Q: What is the target, and where does the binder sit?

A: It is an HDOD domain-containing protein from Rhodocyclales. The site spans a helix near the start of the chain, the loop after it, and helices much further along.

Q: The target sequence is MRTIDESRLEEALKGVSIPSCPAILTELLAELRKPQANGKRVAQLISQDVGLAAMVVKSANSPLFGSARQIASVADAIKLLGFSTVSNLVCEGLLRSTIGTQDASLERFWDSSVHTASVMAELAGRLGGAPRDTAYTFGLFRDCGIPLLVQRFPGYKKVLGTANEKTDQVFTAIEDEALSTNHAVLGYFLARSWGLTDVVSQGILCHHDYSLLEDPAGLDSASRSLIALNVLAEHIVSHYLRVRQDMEWIKAGERVAAYFGMPLADLEDLAEDLLYQLDERRNQES

The starting design, an 86-residue minibinder, is MRAEEAARALLSELEDASPEEAVRLFKEKQDEIGGPSEQKEFALRAWEEVFQIYKGNTEFFRRFVRILALFLVFQDDQHEEERRRR

Folding the sequences together gives this model.
């Protein structure tokens, strides 16, 4: 156990800030919590921002949704994909515009987050454990602390590279060693500040602690399921994007299989099936 | 007490504290940390959530408490940025 170096901690955290939740997202979430959400109000809220509306339409046309038809408007997106899907796309757009930067490496980060969110929703449908929309939100937000650290710490990308290559250490422990903070804690602060559910925010806090798949401690079963689904989702997405190897799958794949009560081979067959479906959608949309 | 001095004092007291002691210590010292009431409520709820999850893992809980305490102290940059956005 290492003692605290106060001057390093002070330097590490000075200037790190959680951006305020955009007012339009606060209004959208309030509308969606109603027993019967008003579709006209939702479409109106989204359409107030031309850039957001354009981003929603662009995202709705991606291969991840498998639409055979071009979606031309927010209203079309709602009609064809439903409120939940469009609300998830709005969350993506607002998160990206709020904490995004001009850094080109963050384009790959956002691409990965969107794919993971969509694959999380598909896996929740097949394996259960959490609602589809909760899984989507988790996949989108779970790594949102990464852009915050990239903006604050010039050396963070090197730390991230090291953490992505290790199989014998907890991902966030590598960040803690270098920075005295980590992306899961910052993501938790953002998720809590923006009013995401306890299931999502607690899952984000813990999403690199795979011991919780074996011993729940005090973590809700839905949060544990989100962690397990995310390990599998990132495995699938890493292959889809043709990234070399997902070291988190090596650390946790057997624990994920045990968590769902399945042989690892069956889980890998499921992953191959979804990867094939994603590749088919991409080839048709080209 | 200045926020920076309060954070350093809290971190020193937390170094070997058990999770139960850390929660009590934060509750006792939260008025000394300073800052808006909303930040303190946020911190207390975060402490209690993480305590319930990790009360048997003293090392993780201590690390989380340290990060949160310093995050609260250095929210001055967010406060200043909000003022500049006007």
């Amino acid at each position: 156990m290492r003692t605290i170096d106060e001057s390093r901690l002070e330097e590490a955290l000075k200037g790190v800030s959680i951006p305020s939740c955009p007012a339009i997202l606060t209004e959208l979430l309030a509308e969606l919590r109603k027993p019967q959400a008003n579709g006209k109000r939702v479409a109106q809220l989204i359409s107030q921002d031309v850039g957001l509306a354009a981003m929603v339409v662009k995202s709705a046309n991606s291969p991840l949704f498998g639409s055979a038809r071009q979606i031309a408007s927010v209203a079309d997106a709602i009609k064809l994909l439903g409120f939940s899907t469009v609300s998830n796309l709005v969350c993506e757009g607002l998160l990206r515009s709020t904490i995004g930067t001009q850094d080109a490496s963050l384009e790959r980060f956002w691409d990965s987050s969107v794919h993971t969110a969509s694959v999380m929703a598909e896996l929740a449908g097949r394996l259960g454990g959490a609602p589809r929309d909760t899984a989507y939100t988790f996949g989108l937000f779970r790594d949102c602390g990464i852009p915050l650290l990239v903006q604050r710490f010039p050396g963070y990308k090197k730390v991230l590279g090291t953490a992505n290559e290790k199989t014998d250490q907890v991902f966030t422990a590598i960040e803690d060693e270098a920075l005295s903070t980590n992306h899961a804690v910052l993501g938790y602060f953002l998720a809590r500040s923006w009013g995401l559910t306890d299931v999502v925010s607690q899952g984000i806090l813990c999403h690199h602690d795979y011991s919780l798949l074996e011993d729940p401690a005090g973590l809700d079963s839905a949060s544990r399921s989100l962690i397990a689904l995310n390990v599998l989702a990132e495995h699938i997405v890493s292959h889809y994007l043709r990234v070399r190897q997902d070291m988190e799958w090596i650390k946790a794949g057997e624990r994920v299989a045990a968590y769902f009560g399945m042989p690892l081979a069956d889980l890998e067959d499921l992953a191959e099936d979804l990867l094939y479906q994603l590749d088919e959608r991409r080839n048709q949309e080209s | 007490m200045r926020a920076e001095e309060a954070a350093r004092a809290l971190l020193s007291e937390l170094e070997d504290a058990s999770p139960e002691e850390a929660v009590r210590l934060f509750k006792e010292k939260q008025d000394e940390i300073g800052g808006p009431s909303e930040q303190k409520e946020f911190a207390l709820r975060a402490w209690e959530e993480v305590f319930q999850i990790y009360k048997g893992n003293t090392e993780f809980f201590r690390r989380f408490v340290r990060i949160l305490a310093l995050f609260l102290v250095f929210q001055d940059d967010q406060h200043e940025e909000e003022r500049r956005r006007r």

How do they meet?

A: Binder helices 3 and 4 lie against a hydrophobic patch including target L13, V185, Y188 and F189, while helix 1 reaches target E10. All structures and binding changes here are computed, and no measurement has confirmed them.

Q: What does R45K/E49D/V50I do to the binder's helix 3?

A: R45 grazes target R192, and V50 grazes target Y188 and L205. E49 bonds with target Y188, Q202 and R192 but lies near the like-charged D198. The variant is expected to be a much stronger binder and becomes the best design so far. K45 forms a salt bridge with D198, while the shorter D49 keeps its predecessor's bonds and avoids D198. I50 makes no lasting contact. Better charge matching probably contributes, though no mutation is isolated.

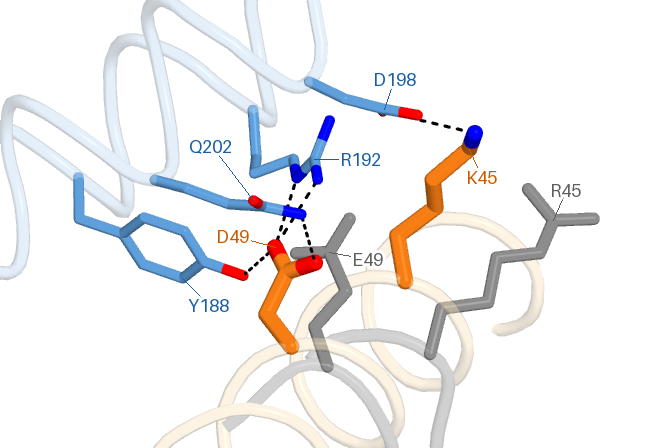
E49D and R45K beside target Y188, R192, D198 and Q202, with old side chains gray, new ones orange and target residues blue. Here and below, any dashes link polar atoms that lie close in one sampled model; only those that persist from model to model count as bonds in the text.

Q: And L70Y/D76R, in helix 4?

A: L70 rests against target L9, E10 and L13; D76 is off the interface. The pair is expected to enhance affinity and is carried forward. Y70 keeps those contacts and hydrogen-bonds to target E6, and binder R66 also pairs with E6. A ring tipped with a hydroxyl plausibly suits this greasy patch with its acidic rim. R76 stays clear of the target.

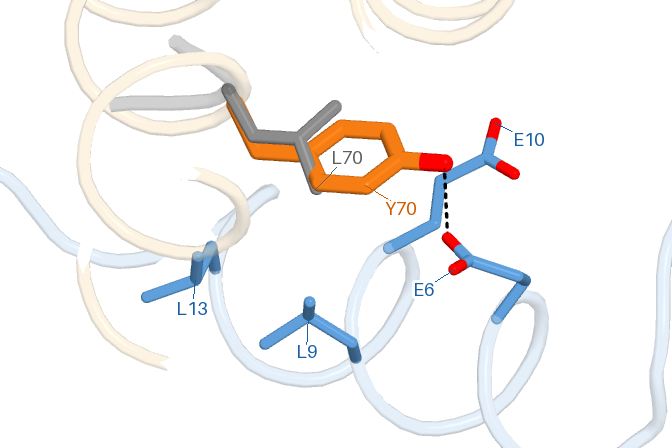
L70Y with target E6, L9, E10 and L13.

Q: What about Y54W/F74K?

A: Y54 touches target C206 and hydrogen-bonds to D209, while F74 covers target E10, L13 and K14. This variant comes out far behind in the prediction and is dropped. W54 loses its hold, and K74 trades the ring's packing for a hydrogen bond to the target's V16 backbone, probably a poor exchange.

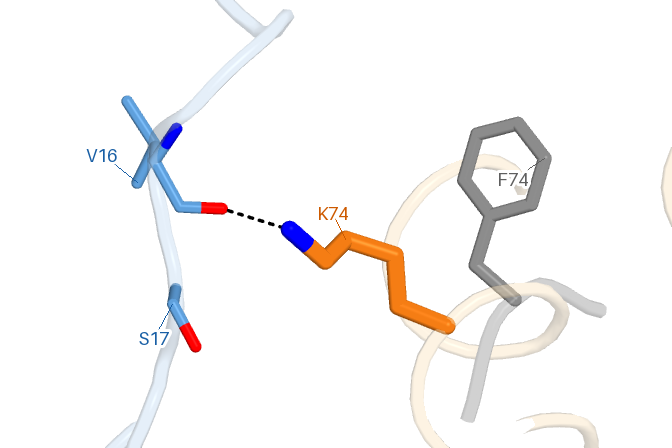
F74K near target V16 and S17, with the old binder laid onto the new pose.

Q: How does S12R/P19V/Q78R fare?

A: Only Q78 engages the target, hydrogen-bonding to S17. Predicted affinity is about the same, so the best design so far stays. R78 leans on S17 and bonds to the target backbone at K14 and V16, perhaps just replacing one polar attachment with another. R12 and V19 remain off the interface.

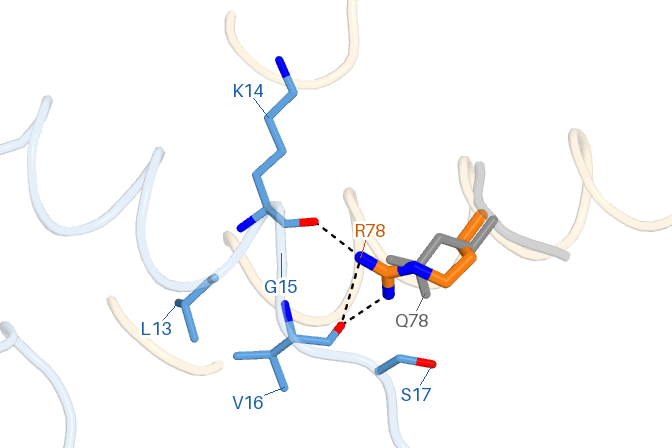
Q78R beside the target stretch from L13 to S17.

Q: And S12R/V23L?

A: Neither S12, in helix 1, nor V23, in helix 2, has a lasting target contact. The mutations are expected to help, and both are kept. The new side chains do not reach the target either, so contacts leave the gain unexplained.

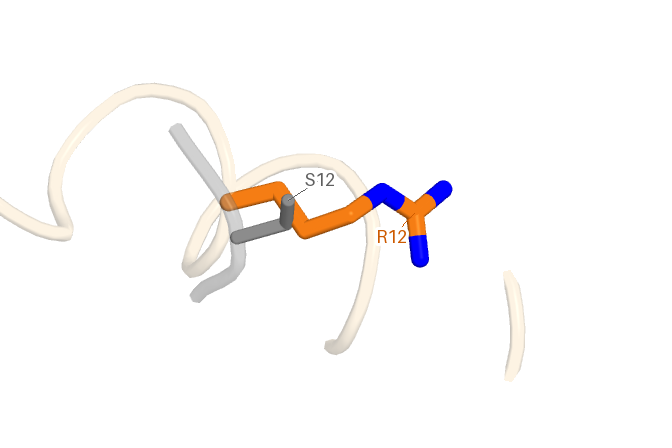
S12R, with no target residue close enough to be drawn.

Q: What happens with A46W/F64L?

A: A46 sits against target Y188, and F64 spans target V185, Y188, F189 and L205. The variant is expected to be a much weaker binder and is set aside. W46 reaches Y188, F189 and R192, but L64 only brushes V185. Leucine may be too small to fill the patch, or tryptophan may crowd the helix out of register.

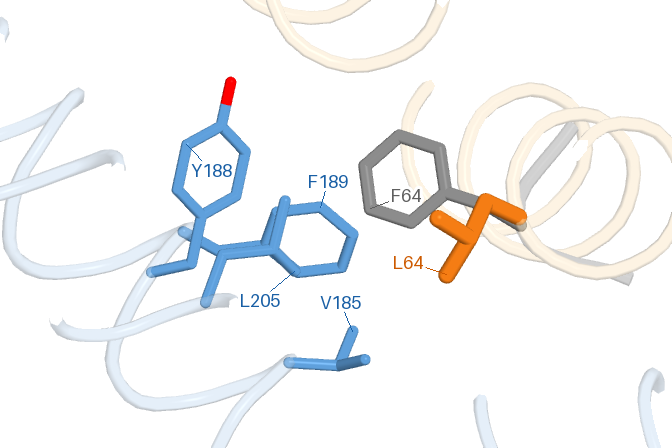
F64L with target V185, Y188, F189 and L205.

Q: What of R8K/Q78E?

A: R8 forms a salt bridge with target E10, and Q78 here bonds to the target's V16 backbone. The pair is expected to reduce affinity and is not kept. K8 preserves the bridge, but E78 merely grazes target K14, and binder F64 loses target Y188 and F189. Unlike glutamine or arginine, glutamate cannot donate a hydrogen bond to the loop, which may matter.

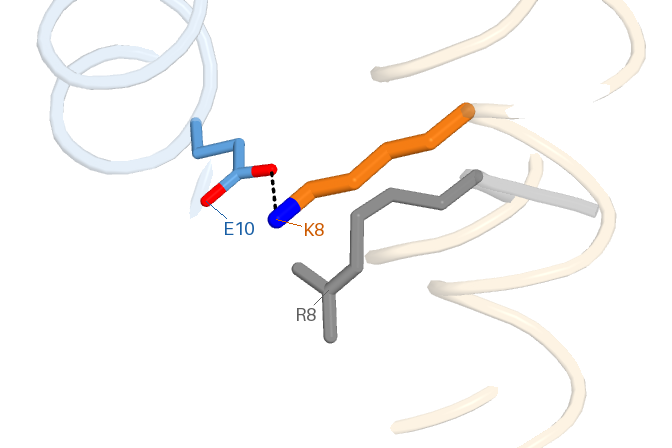
R8K beside target E10.

Q: And D49Y/F74P?

A: D49 bonds with target Y188, R192 and Q202, and F74 lies over target E10, L13 and K14. This is expected to hurt badly, and it is discarded. The variant has no reliable placement, so its contacts are unknown. Tyrosine removes the charge facing R192, and proline tends to break helices; either could be responsible.

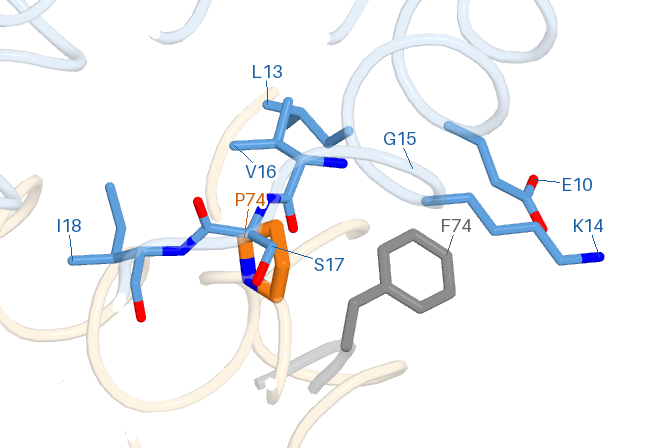
F74P near target E10 and L13 through I18, with the variant laid onto the earlier design's pose.

Q: What does F42Y/A46S do?

A: F42 lies against target F189 and R192, and A46 against target Y188. It comes out behind in the prediction and is left aside. Y42 hydrogen-bonds to the F189 backbone, and both new residues bond to R192, but binder D49 loses its salt bridge there. The added bonds may come at the expense of a more useful charge pair.

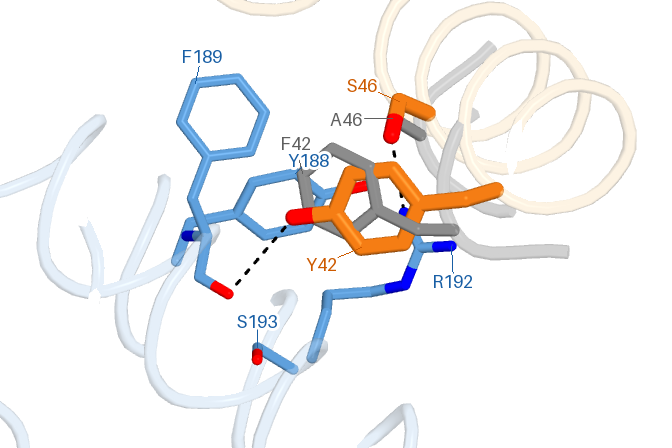
F42Y and A46S with target Y188, F189, R192 and S193.

Q: How about Q52S/Y70V?

A: Q52 touches target G218 and bonds to its backbone. Y70 covers target E6, L9, E10 and L13. The variant is expected to be a weaker binder and is not adopted. S52 still bonds to G218, through its own backbone, while V70 retains only L9 and L13. Binder R66 also lets go of E6, so losing the acidic rim is a plausible cause.

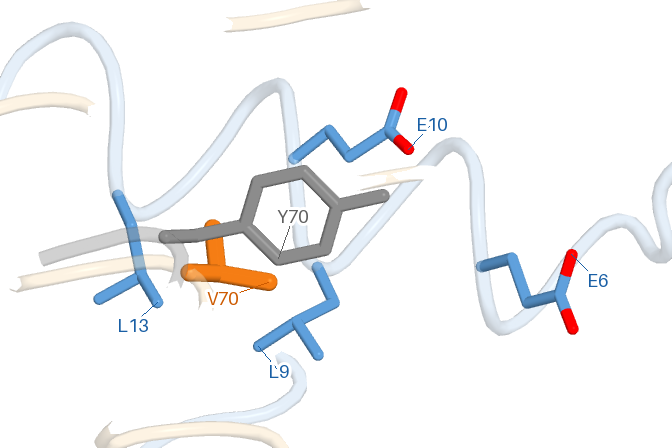
Y70V with target E6, L9, E10 and L13.

Q: And K45R/Y70L, which restores the starting residues there?

A: K45 leans on target R192 and pairs with D198; Y70 hydrogen-bonds to target E6. The reversion is expected to reduce affinity, so K45 and Y70 stay. R45 makes the same contacts as lysine, whereas L70 keeps L9, E10 and L13 but loses E6. That again suggests value in the tyrosine, although R45 may share the blame.

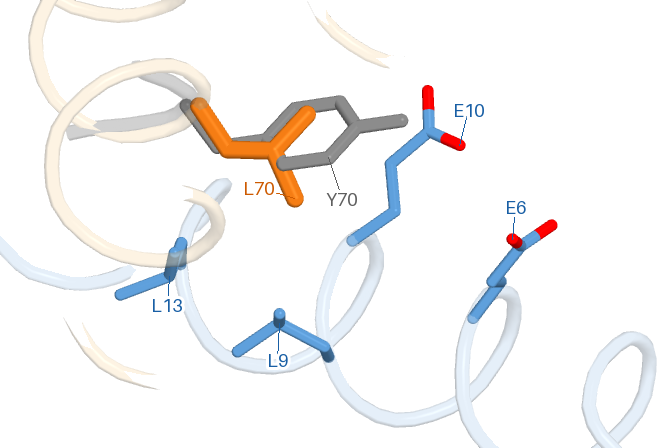
Y70L with target E6, L9, E10 and L13.

Q: What happens with R8A/F42M/R63E?

A: R8 and R63 form salt bridges with target E10 and D176, respectively, and F42 touches target F189 and R192. The variant falls far behind in the prediction and is dropped. A8 and E63 lose contact, and M42 lies against F189 and S193 while binder D49 parts from R192. Removing positive partners from the target's acids, and facing D176 with another acid, probably costs much of this.

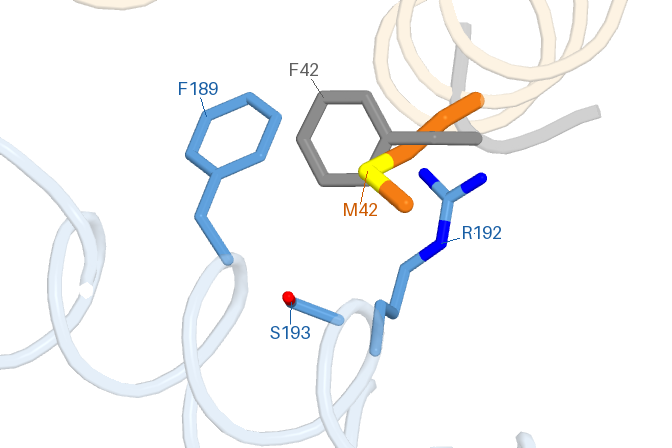
F42M with target F189, R192 and S193.

Q: What about Y54T/Y70R?

A: Y54 meets target C206 and D209, and Y70 spans target E6 to L13. The pair is expected to hurt greatly and is not retained. The binder shifts: T54 only skims target A217, and R70 lies against target A12, L13 and S180 instead of pairing with E6. The tyrosines may help hold the binder in position.

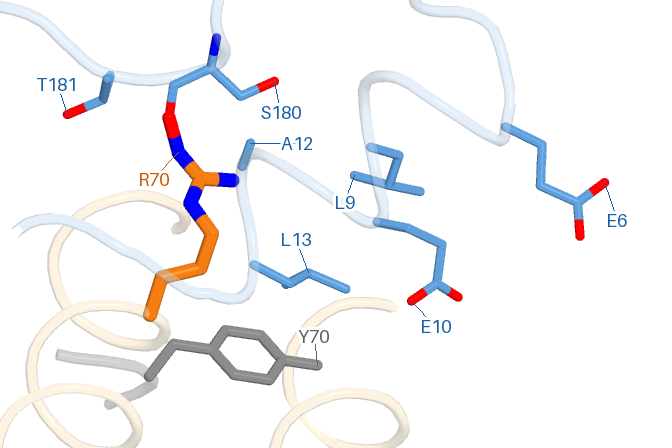
Y70R among target E6, L9, E10, A12, L13, S180 and T181.

Q: And K45R/F74L?

A: K45 contacts target R192 and D198, and F74 contacts target E10, L13 and K14. A weaker binder is expected, so neither mutation stays. R45 keeps lysine's partners, but L74 reaches only L13. Leucine seems to cover too little of this helix, though its effect is not separated from that of R45.

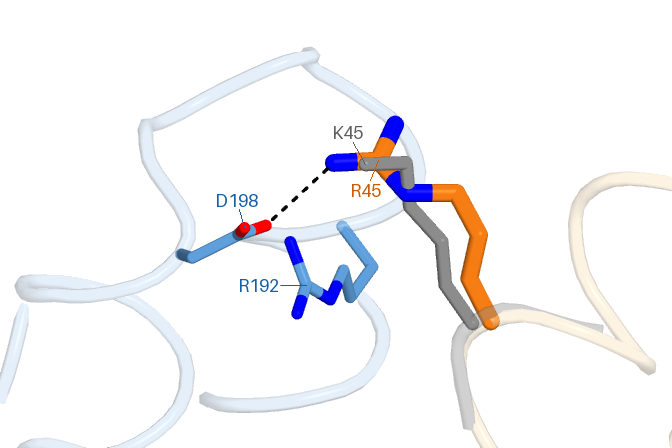
K45R with target R192 and D198.

Q: What does L11I/F26A do?

A: L11 just brushes target E6, and F26 has no lasting target contact. The variant comes out ahead in the prediction and becomes the best design so far. I11 and A26 engage the target no more than before, and binder Y54 even loses target C206 and D209. The contacts do not explain the gain; altered packing within the binder is one possibility.

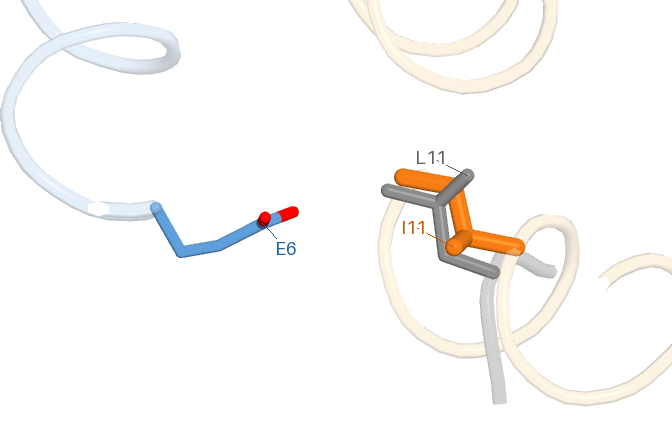
L11I near target E6.

Q: How does K45R/Q78R fare?

A: K45 pairs with target D198 beside R192, and Q78 hydrogen-bonds to target S17. The combination is expected to reduce affinity sharply and is set aside. R45 keeps the salt bridge, R78 bonds to the target's V16 backbone, and binder I67 loses target L9. These modest changes hardly explain so large a drop, especially as Q78R appeared earlier in a variant with no predicted change.

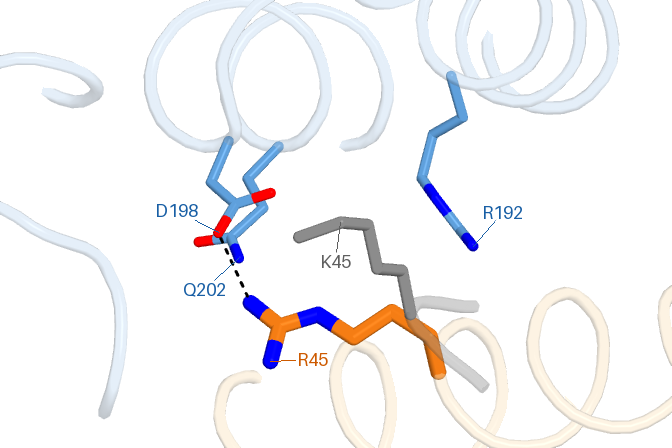
K45R with target R192, D198 and Q202.

Q: And I11Y/F71L?

A: I11 grazes target E6, while F71 rests against target I18 and F189. This is expected to hurt, and it is not kept. The binder shifts, with Y11 contacting target I4, D5, E6 and L9. L71 loses I18, and binder E4 parts from target E10 and K14. The new contacts apparently fail to repay those lost.

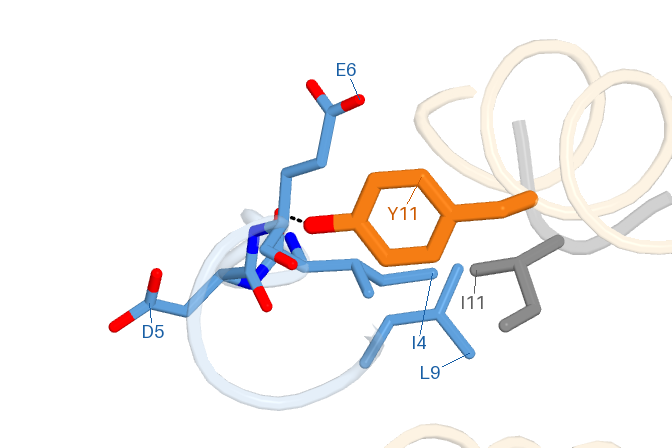
I11Y with target I4, D5, E6 and L9, the old binder laid onto the new pose.

Q: Which design is best overall?

A: The one carrying L11I/S12R/V23L/F26A/R45K/E49D/V50I/L70Y/D76R. It has a confidently modelled interface and is expected to be a much stronger binder than the start.

Its sequence is MRAEEAARALIRELEDASPEEALRLAKEKQDEIGGPSEQKEFALKAWEDIFQIYKGNTEFFRRFVRILAYFLVFQRDQHEEERRRR

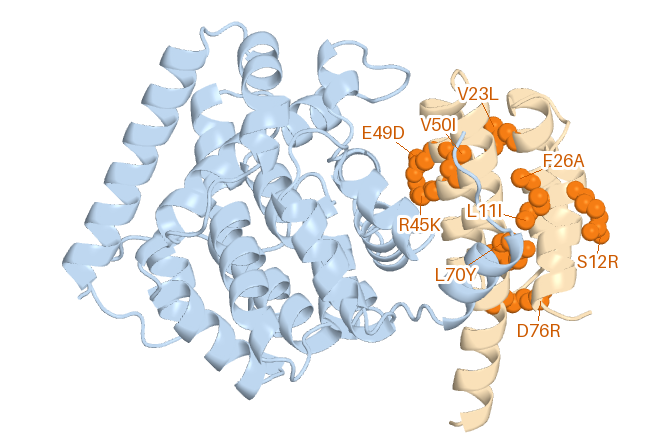
The final complex, with the target pale blue, the binder pale orange and side chains that differ from the start as orange spheres.

Q: What does this target want from a binder?

A: The predictions favor an aromatic face: binder F42 at target F189 and R192, F64 at V185 and L205, F71 between I18 and F189, and F74 along E10, L13 and K14. Binder Y70 suits the boundary between target L9 and L13 and the acidic E6, while binder I53 and I67 add hydrophobic packing.

Around that face, they favor matched charges: binder D49 at target R192, Y188 and Q202, and binder K45, R8, R63 and R66 at target D198, E10, D176 and E6, respectively. They also favor keeping alanine at binder position 46, tyrosine at 54 and a hydrogen-bond donor such as glutamine at 78.

They disfavor shrinking the interface aromatics, putting proline in helix 4, placing acids at binder 63 or 78, returning 45 to arginine, and adding hydrogen bonds at the cost of the D49 salt bridge. Since the mutations always came in groups, each preference is an inference.